# Side-chain replacements in a minibinder against a Leptospira receiver domain

The target is a response regulator receiver domain-containing protein from Leptospira.

Target sequence: MVPNSIDQLIQEVESQATELSKDEKVYKIVMVDDIKSISSSMKRELTFVSRKLDNVKLSIVDIQDPEIAYEYLQKCKPDLLISDVKMPYLTGDKLVEAVKKLYPDLPVIVVTGFATKENILSVYKSDKNSIILSKPWEPERLVGAVNQMLGTNFQWND

Starting binder: PPEIEIESGLEPYKDSDGKPYFRFFIKGVSLTKGNTLELYARYQIIDDGSTVEEQRQRILKKKNESVKILREAFEED

Modelled complex:
């Protein structure tokens, strides 16, 4: 994506937020995964649980390119980052490291295809309070991780 | 040496289609520094000629390796 795409992405996110009721608490989530079907599944699951609560909403930004994600994150601090870390893909683990330097208190959930020694060590070095979900994940675990990081009470099953 | 607590578990479950899988978790805390790392994974039981118990043992080995890795990571802090 090009720099004009980032400005357009920011404008779309801001327009969605202004359409929400002023009585609602909005949590901003950025999702980064180069596989669109993965991020779409997570977004669908989190959107599903958020609709069960009237006073809490999720604003979910879904980005496939980690360089574009980093540019977005330099301009907009979310409440939560959900990111893939791919080894030997350098950009994924460098993204978390770079974002934690920008925002040391930003919660991060890592969703990865395999929990290897390199992945576990890379995540721990970048974020001393992290949650790692191995793909494929359980929706209850994703929702539980979000609740833990944001202090919310979304329910996958009632 | 730093004080470290690690809790882990490996449990059988069924998905929404009734297909069996294993779920494991690891929760680690450095009591002296307050650092944490949590890891959650699932493994589908597959029809590859091995028994469920053979597959369970392979997954258990992966869990035990991950616990060792997490302990080492906390100790290097």
């Amino acid at each position: 994506m090009v720099p004009n795409s980032i400005d357009q992405l920011i404008q779309e996110v801001e327009s969605q937020a202004t359409e929400l009721s002023k009585d609602e608490k909005v949590y901003k989530i950025v999702m980064v995964d180069d596989i669109k079907s993965i991020s779409s599944s997570m977004k669908r699951e989190l959107t599903f649980v958020s609709r069960k609560l009237d006073n809490v909403k999720l604003s979910i930004v879904d980005i496939q390119d980690p360089e574009i994600a980093y540019e977005y994150l330099q301009k907009c601090k979310p409440d939560l980052l959900i990111s893939d870390v791919k080894m030997p893909y350098l950009t994924g683990d460098k993204l978390v490291e770079a974002v934690k330097k920008l925002y040391p208190d930003l919660p991060v959930i890592v969703v990865t295809g395999f929990a290897t020694k390199e992945n576990i060590l890379s995540v721990y070095k970048s974020d001393k309070n992290s949650i790692i979900l191995s793909k494929p994940w359980e929706p209850e675990r994703l929702v539980g991780a979000v609740n833990q990081m944001l202090g919310t009470n979304f329910q996958w099953n009632d | 040496p730093p004080e470290i607590e690690i809790e882990s578990g490996l449990e059988p479950y069924k998905d929404s289609d009734g297909k069996p899988y294993f779920r494991f978790f690891i929760k680690g805390v450095s009591l002296t520094k307050g650092n944490t790392l949590e890891l959650y994974a699932r493994y589908q039981i597959i029809d590859d000629g091995s028994t469920v118990e053979e597959q369970r043992q392979r997954i258990l080995k992966k869990k035990n390796e991950s616990v060792k890795i997490l302990r080492e990571a906390f100790e290097e802090d």

All structures and outcomes here are computational predictions, and none comes from an experiment.

## Step 1: Leu37 and Arg42

On the binder's third strand, Leu37 rests against the target's Tyr124 and Ile132, and Arg42 against its Pro136. With the starting design as the reference, what happens on changing leucine 37 to alanine and arginine 42 to tryptophan?

The variant ranks far worse. Trp42 reaches the target's Ser134, Trp137, Glu138 and Arg141, but Ala37 loses Ile132. Shortening the leucine may leave a hydrophobic gap, though either replacement could be responsible.

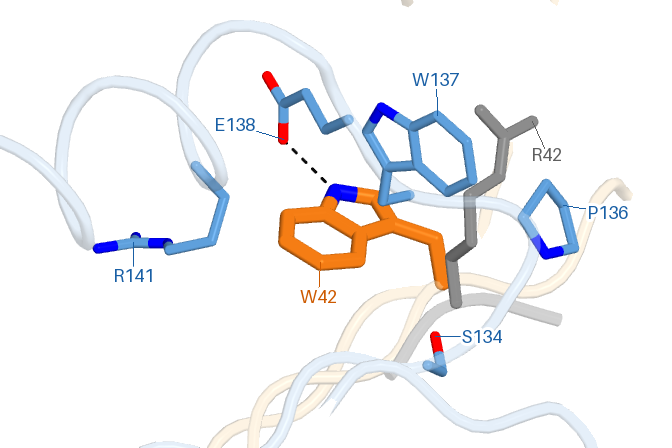
Arginine 42 to tryptophan near target Pro136, Trp137, Glu138 and Arg141, with the old side chain gray, the new one orange and target residues blue. Each close-up shows one of several predicted models, with close polar atoms joined by dashes; the text goes by what most predictions agree on, which may be fewer bonds.

## Step 2: Glu38 and Tyr40

These binder residues pair their backbones with the target strand from Ser130 to Ser134. Both touch its Ile131, while Glu38 hydrogen-bonds to Gln148 and Tyr40 lies against Leu133 and Arg141. How does the design fare with glutamate 38 to phenylalanine and tyrosine 40 to tryptophan?

It ranks far worse, and no reliable binding arrangement is predicted. The added bulk may hinder strand pairing.

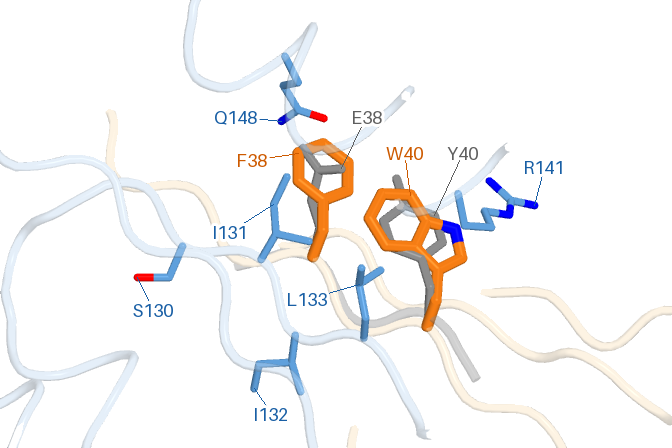
Glutamate 38 to phenylalanine and tyrosine 40 to tryptophan, near target Ile131, Leu133, Arg141 and Gln148.

## Step 3: Thr36 and Ile69

Binder Thr36 pairs with the backbone of target Lys128 and Ser130 and hydrogen-bonds to Asn129. Ile69, on the binder's helix, meets target Lys117, Ile120 and Leu121. What comes of threonine 36 to valine with isoleucine 69 to valine?

Together they rank worse. Val36 keeps the pairing but lacks a hydroxyl for Asn129, and the shorter Val69 misses Ile120. Either loss could matter.

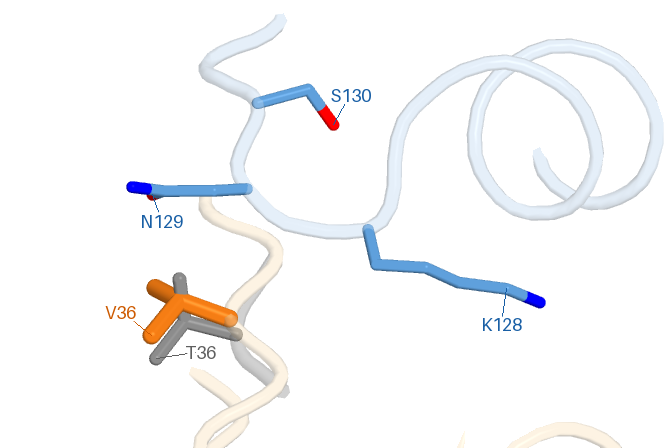
Threonine 36 to valine, beside target Lys128, Asn129 and Ser130.

## Step 4: Asn35

Asn35, on the binder's third strand, touches target Lys128 and Tyr124 and hydrogen-bonds to the latter. Where does asparagine 35 to tyrosine leave the design?

It ranks far worse than the reference. Tyr35 still touches both residues, but the hydrogen bond is gone, perhaps because the long side chain carries its polar group too far out.

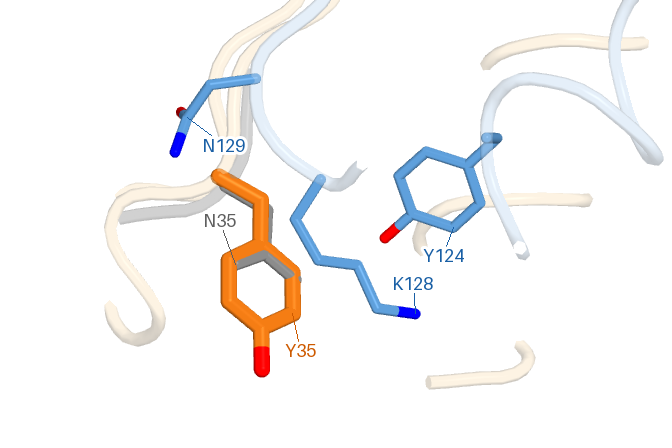
Asparagine 35 to tyrosine, with target Tyr124, Lys128 and Asn129.

## Step 5: Leu37

What if the binder's contact with target Tyr124 and Ile132 becomes aromatic, through leucine 37 to tyrosine?

This replacement alone ranks far worse, leaving the binder without a dependable position on the target. The site probably has trouble accommodating a rigid ring with a polar tip.

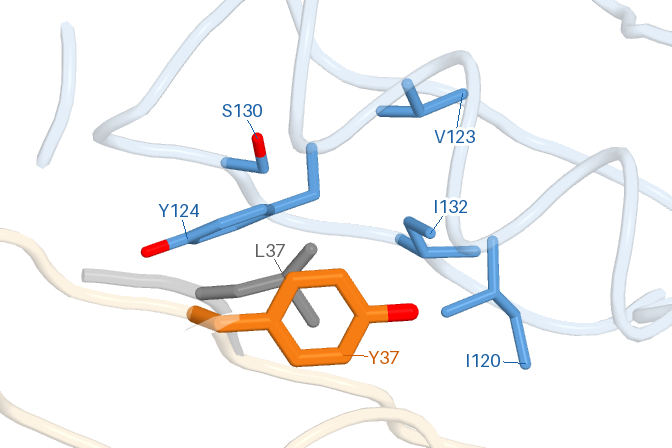
Leucine 37 to tyrosine, among target Ile120, Val123, Tyr124 and Ile132.

## Step 6: Glu72

Glu72, on the binder's helix, only grazes target Lys117. What does glutamate 72 to tyrosine do?

The ranking is far worse, and the modelled complex becomes uncertain. A negative charge near the lysine may be useful, although so slight a contact hardly explains so large a drop.

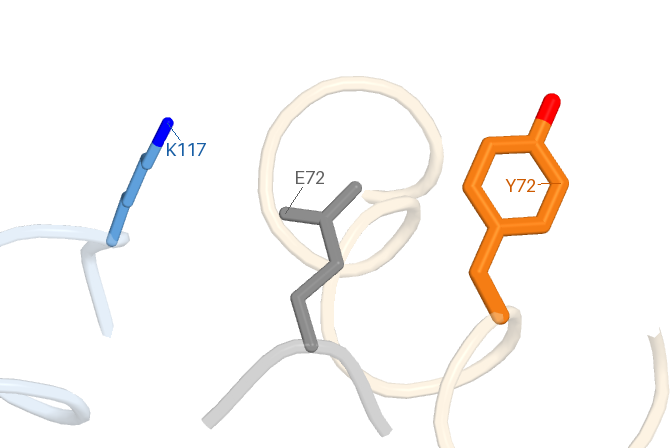
Glutamate 72 to tyrosine near target Lys117, with the variant superimposed on the earlier design's pose.

## Step 7: Phe25 and Asp77

Phe25, on the binder's second strand, has no lasting target contact. The terminal Asp77 hydrogen-bonds to target Tyr124 and forms a salt bridge with Lys128. What follows from phenylalanine 25 to aspartate and aspartate 77 to tryptophan?

The pair ranks far worse and yields no trustworthy complex. Tryptophan cannot form the salt bridge, and a charge at position 25 might disturb the binder's own fold.

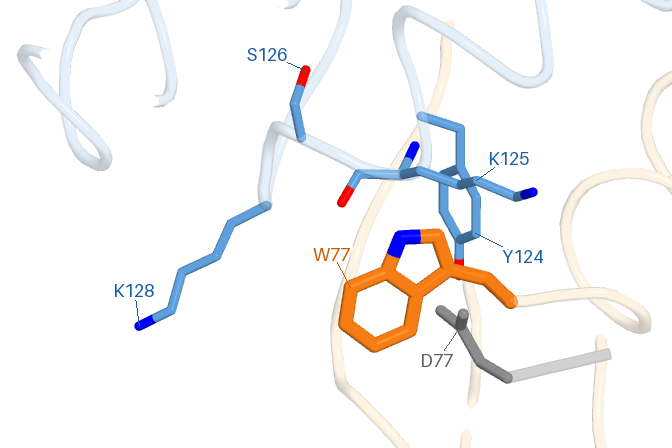
Aspartate 77 to tryptophan, near target Tyr124 and Lys128.

## Step 8: Asn35

The reference still has Asn35 against target Lys128 and hydrogen-bonded to Tyr124. How does asparagine 35 to histidine compare?

It ranks far better and becomes the reference. His35 keeps both contacts and the hydrogen bond that tyrosine lost, suggesting that a compact polar ring fits here. Elsewhere, binder Arg42 gains hydrogen bonds to the backbone of target Pro136 and Trp137, and binder Tyr13 takes over from Tyr21 against target Glu138. These distant shifts may contribute, since the local contacts alone do not explain the gain.

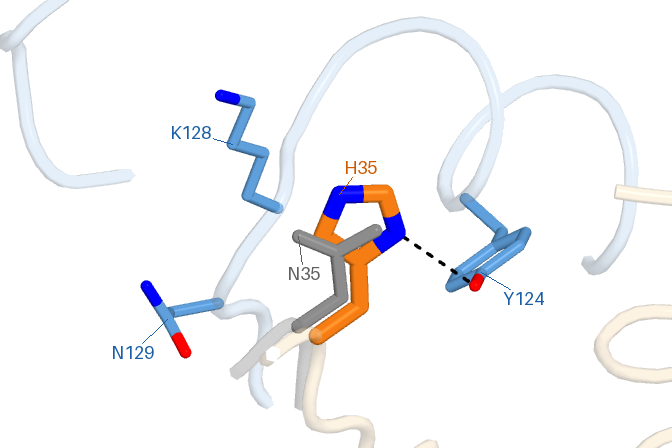
Asparagine 35 to histidine, with target Tyr124, Lys128 and Asn129.

## Step 9: Ile26 and Glu76

Neither Ile26, on the binder's second strand, nor Glu76, on its helix, consistently touches the target. What should we expect from isoleucine 26 to valine and glutamate 76 to asparagine?

The design ranks better, and both replacements join His35 in the reference. Neither new residue engages the target. Binder Thr36 gains a backbone hydrogen bond to target Asn129, and binder Arg23 no longer lies near the similarly charged target Arg141. A subtle repositioning may be at work, but neither replacement can be credited alone.

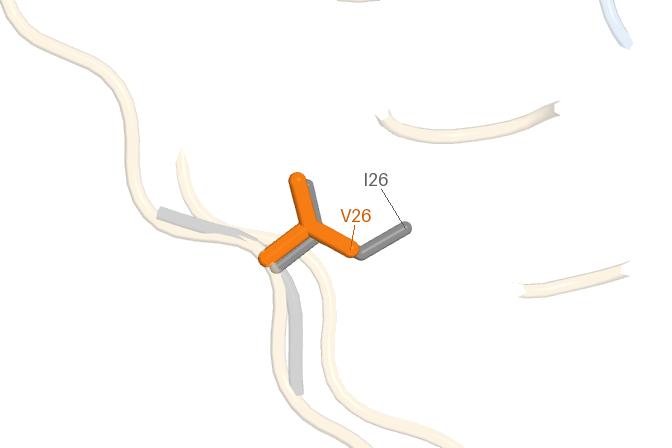
Isoleucine 26 to valine, with no target residue near enough to draw.

## Step 10: Arg23 and Arg42

Binder Arg23 forms a salt bridge with target Glu138, while Arg42 touches that glutamate and bonds to the backbone of Pro136 and Trp137. What is the effect of arginine 23 to histidine with arginine 42 to tyrosine?

The result ranks far worse. His23 hydrogen-bonds to target Arg141, and Tyr42 to Ser134 and Glu138, but the salt bridge and the bonds to Pro136 and Trp137 disappear. This acidic loop seems to prefer long, positive hydrogen-bond donors.

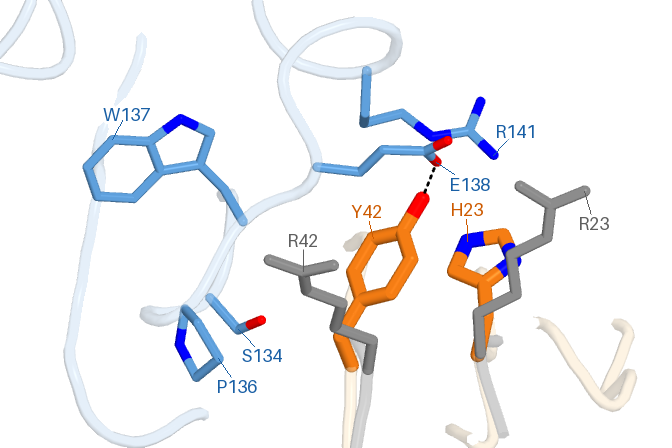
Arginine 23 to histidine and arginine 42 to tyrosine, near target Pro136, Trp137, Glu138 and Arg141.

## Step 11: Leu37 and Ala73

Binder Leu37 now touches target Tyr124, Ser130 and Ile132, and Ala73 meets Tyr124 from the binder's helix. How do leucine 37 to lysine and alanine 73 to threonine fare?

They rank worse. Lys37 bonds to the backbone of target Tyr124 and Asp127 but leaves Ile132. Thr73 stays against Tyr124, while binder His35 and Phe74 lose it. The new polar bonds apparently do not repay the disturbed packing.

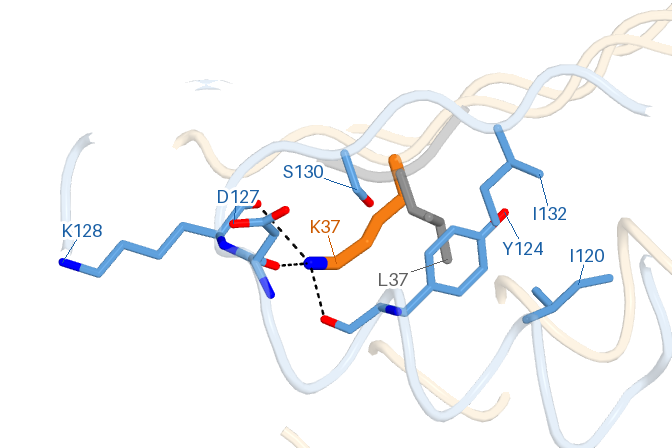
Leucine 37 to lysine, among target Tyr124, Asp127, Ser130 and Ile132.

## Step 12: Tyr13 and Leu39

Tyr13, on the binder's first strand, leans on target Glu138, and Leu39, on the third, on Ile132. What about tyrosine 13 to tryptophan with leucine 39 to proline?

This combination ranks far worse, with no convincing placement of the binder. Proline lacks an amide hydrogen and tends to distort strands, making it the likelier cause, though the tryptophan may contribute.

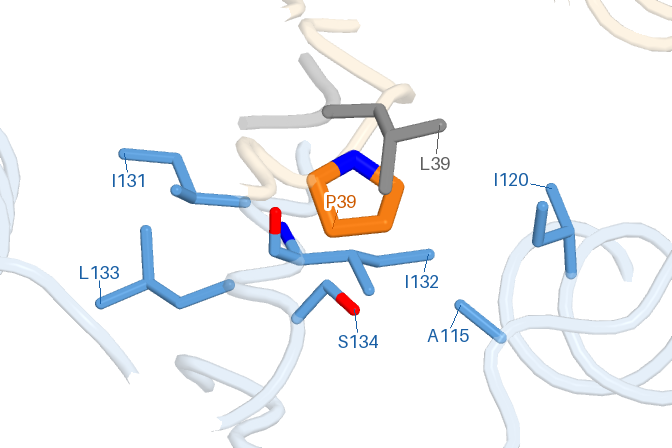
Leucine 39 to proline near target Ile120 and Ile132, with the variant superimposed on the earlier design's pose.

## Step 13: Leu39 and Ile69

Binder Leu39 contacts target Ile132, and binder Ile69 contacts Lys117, Ile120 and Leu121. What happens when both shrink, leucine 39 to valine and isoleucine 69 to valine?

The smaller pair ranks worse. All those contacts persist and Val39 adds Ile120, so the cause is unclear. Valines may simply fill the space less snugly.

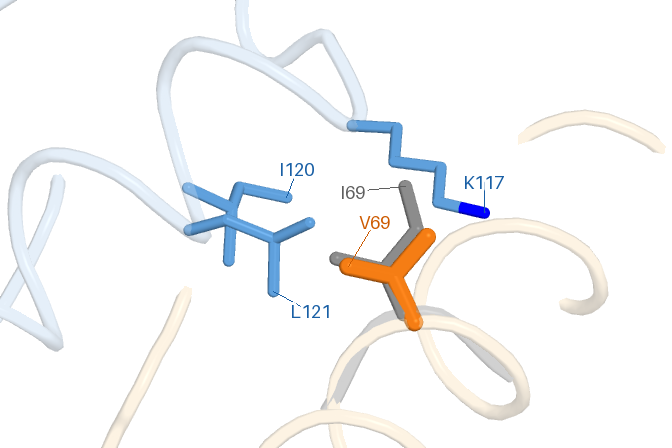
Isoleucine 69 to valine, facing target Lys117, Ile120 and Leu121.

## Step 14: Glu38

Besides pairing with the target strand, binder Glu38 touches target Ile131 and hydrogen-bonds to Gln148. Where does glutamate 38 to serine land?

It ranks about the same, and the reference keeps glutamate. Ser38 preserves the pairing and the Ile131 contact without reaching Gln148, so that side-chain bond appears dispensable.

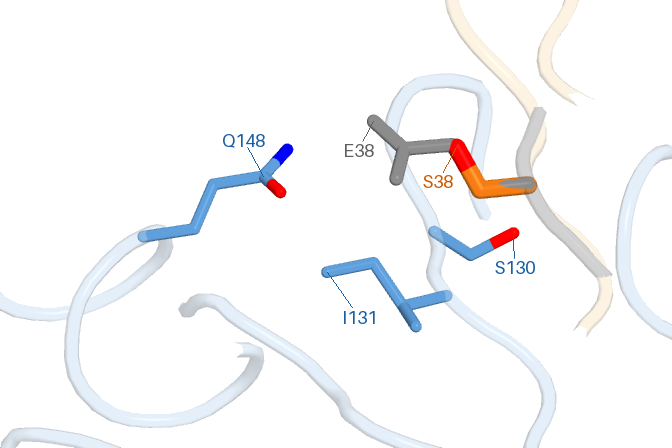
Glutamate 38 to serine, with target Ser130, Ile131 and Gln148.

## Step 15: Val29

Val29, on the binder's second strand, makes no persistent contact with the target. Does valine 29 to lysine move the ranking?

The ranking is essentially unchanged, and valine stays. Lys29 also finds no steady partner on the target, which probably explains the tolerance. Binder Arg23 again approaches target Arg141, as it does in step 14, so that proximity alone seems to cost little.

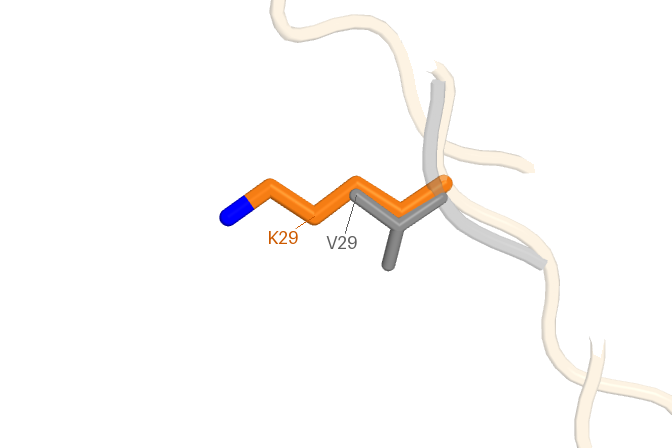
Valine 29 to lysine, with no target residue within drawing range.

## Step 16: Ala73 and Phe74

Both of these binder helix residues lie against target Tyr124. What results from alanine 73 to leucine and phenylalanine 74 to leucine?

The variant ranks worse. Both leucines touch Tyr124, and Leu73 also reaches target Ile120 and Leu121, but binder Ile69 loses Leu121. Leu73 may crowd its neighbour, or the aromatic ring at position 74 may be missed.

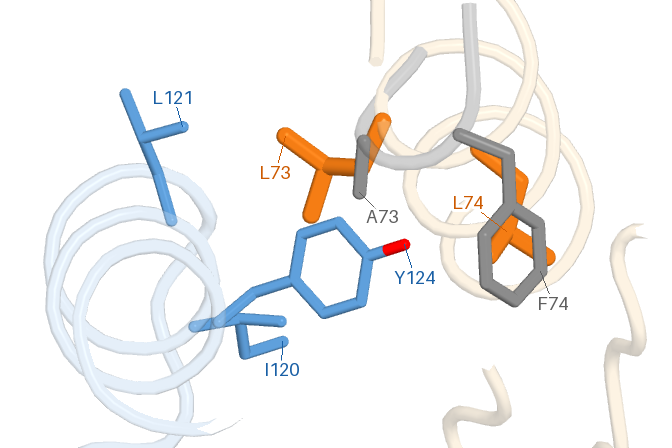
Alanine 73 to leucine and phenylalanine 74 to leucine, facing target Ile120, Leu121 and Tyr124.

## Step 17: Tyr13 and Tyr40

Binder Tyr13 touches target Glu138, while binder Tyr40 covers Ile131, Leu133 and Arg141. How does the design respond to tyrosine 13 to arginine and tyrosine 40 to leucine?

Its ranking is worse. Arg13 only brushes target Glu140, and Leu40 keeps the backbone pairing but loses Ile131. Either tyrosine may supply a broad surface that its replacement lacks.

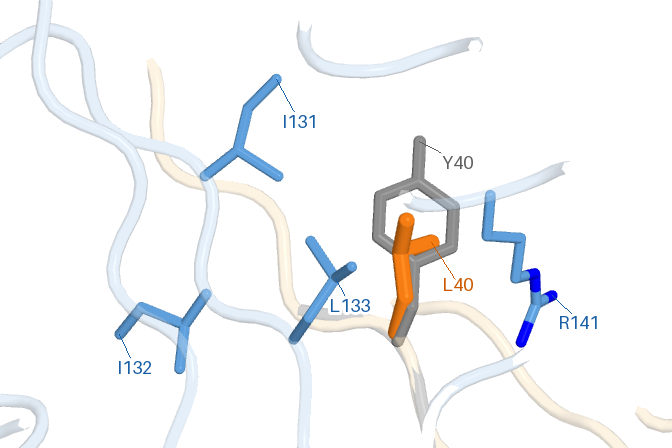
Tyrosine 40 to leucine, with target Ile131, Leu133 and Arg141.

## Step 18: Leu39

Binder Leu39 sits against target Ile132. What does a longer, unbranched side chain bring, with leucine 39 to methionine?

Methionine ranks worse. It touches target Ile120 instead of Ile132. Since valine keeps Ile132 in a variant that also ranks worse, leucine's particular shape may matter as well as the contact itself.

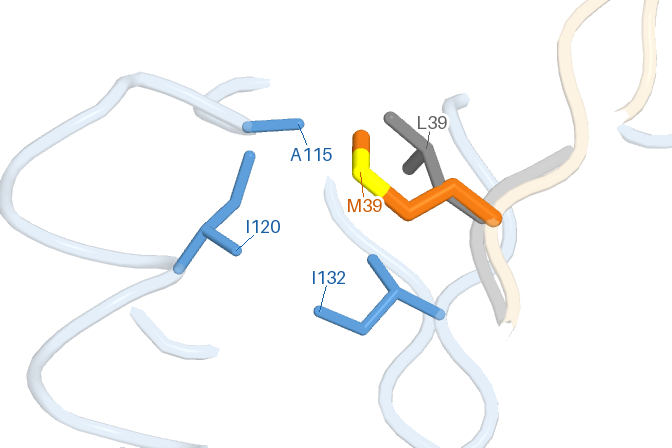
Leucine 39 to methionine, among target Ala115, Ile120 and Ile132.

## Step 19: Thr36 and Leu37

Binder Thr36 hydrogen-bonds to target Lys128, Asn129 and Ser130, and its neighbour Leu37 nestles against Tyr124, Ser130 and Ile132. What do threonine 36 to aspartate and leucine 37 to methionine produce?

A design that ranks far worse. Asp36 keeps the strand pairing but loses its bonds to Asn129, while Met37 trades Ser130 for target Val123. Asn129 is also lost in step 3, which suggests that it matters, though neither step isolates it.

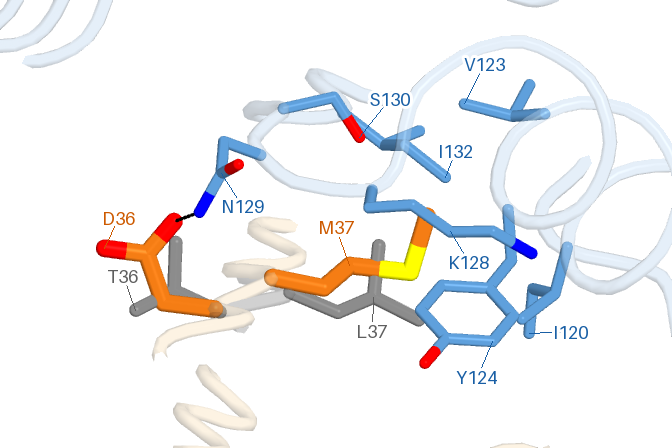
Threonine 36 to aspartate and leucine 37 to methionine, near target Val123, Tyr124, Asn129 and Ile132.

## What the predictions favor

The best design overall is the reference from step 9, carrying isoleucine 26 to valine, asparagine 35 to histidine and glutamate 76 to asparagine. It ranks far better than the start, and its interface is predicted with confidence.

Final binder: PPEIEIESGLEPYKDSDGKPYFRFFVKGVSLTKGHTLELYARYQIIDDGSTVEEQRQRILKKKNESVKILREAFEND

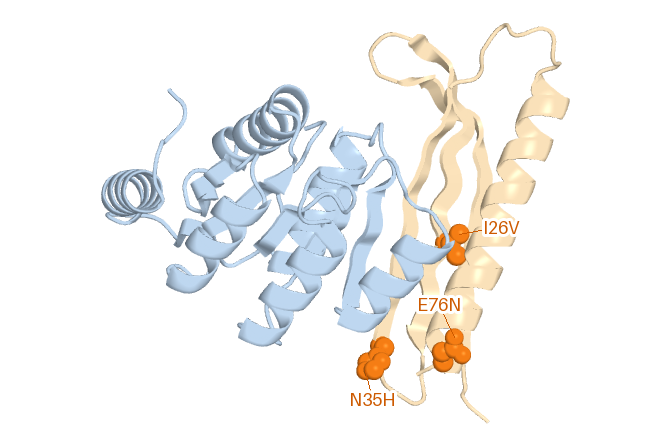
The final complex, with the target pale blue, the binder pale orange and side chains that differ from the start as orange spheres.

The predictions favor a binder strand whose positions 36, 38 and 40 pair with the target backbone from Lys128 to Ser134. Along it, they prefer histidine at 35, hydrogen-bonded to target Tyr124, and leucines at 37 and 39 against target Ile132. Paired replacements suggest, less firmly, keeping threonine at 36 for target Asn129 and tyrosine at 40 for target Ile131 and Leu133. Position 38 accepts serine as well as glutamate.

On one flank, the binder's hydrophobic Ile69, Ala73 and Phe74 cover the target helix bearing Tyr124, while its acidic Glu72 and Asp77 form salt bridges with target Lys117 and Lys128. On the other, binder Arg23 and Arg42 supply positive charge and hydrogen bonds to the target loop around Glu138.

The rankings argue against tyrosine at binder positions 35, 37 and 72 and methionine at 39. More tentatively, they discourage proline or added bulk in the pairing strand, shorter hydrophobic side chains at the interface, and removal of the flanking charges.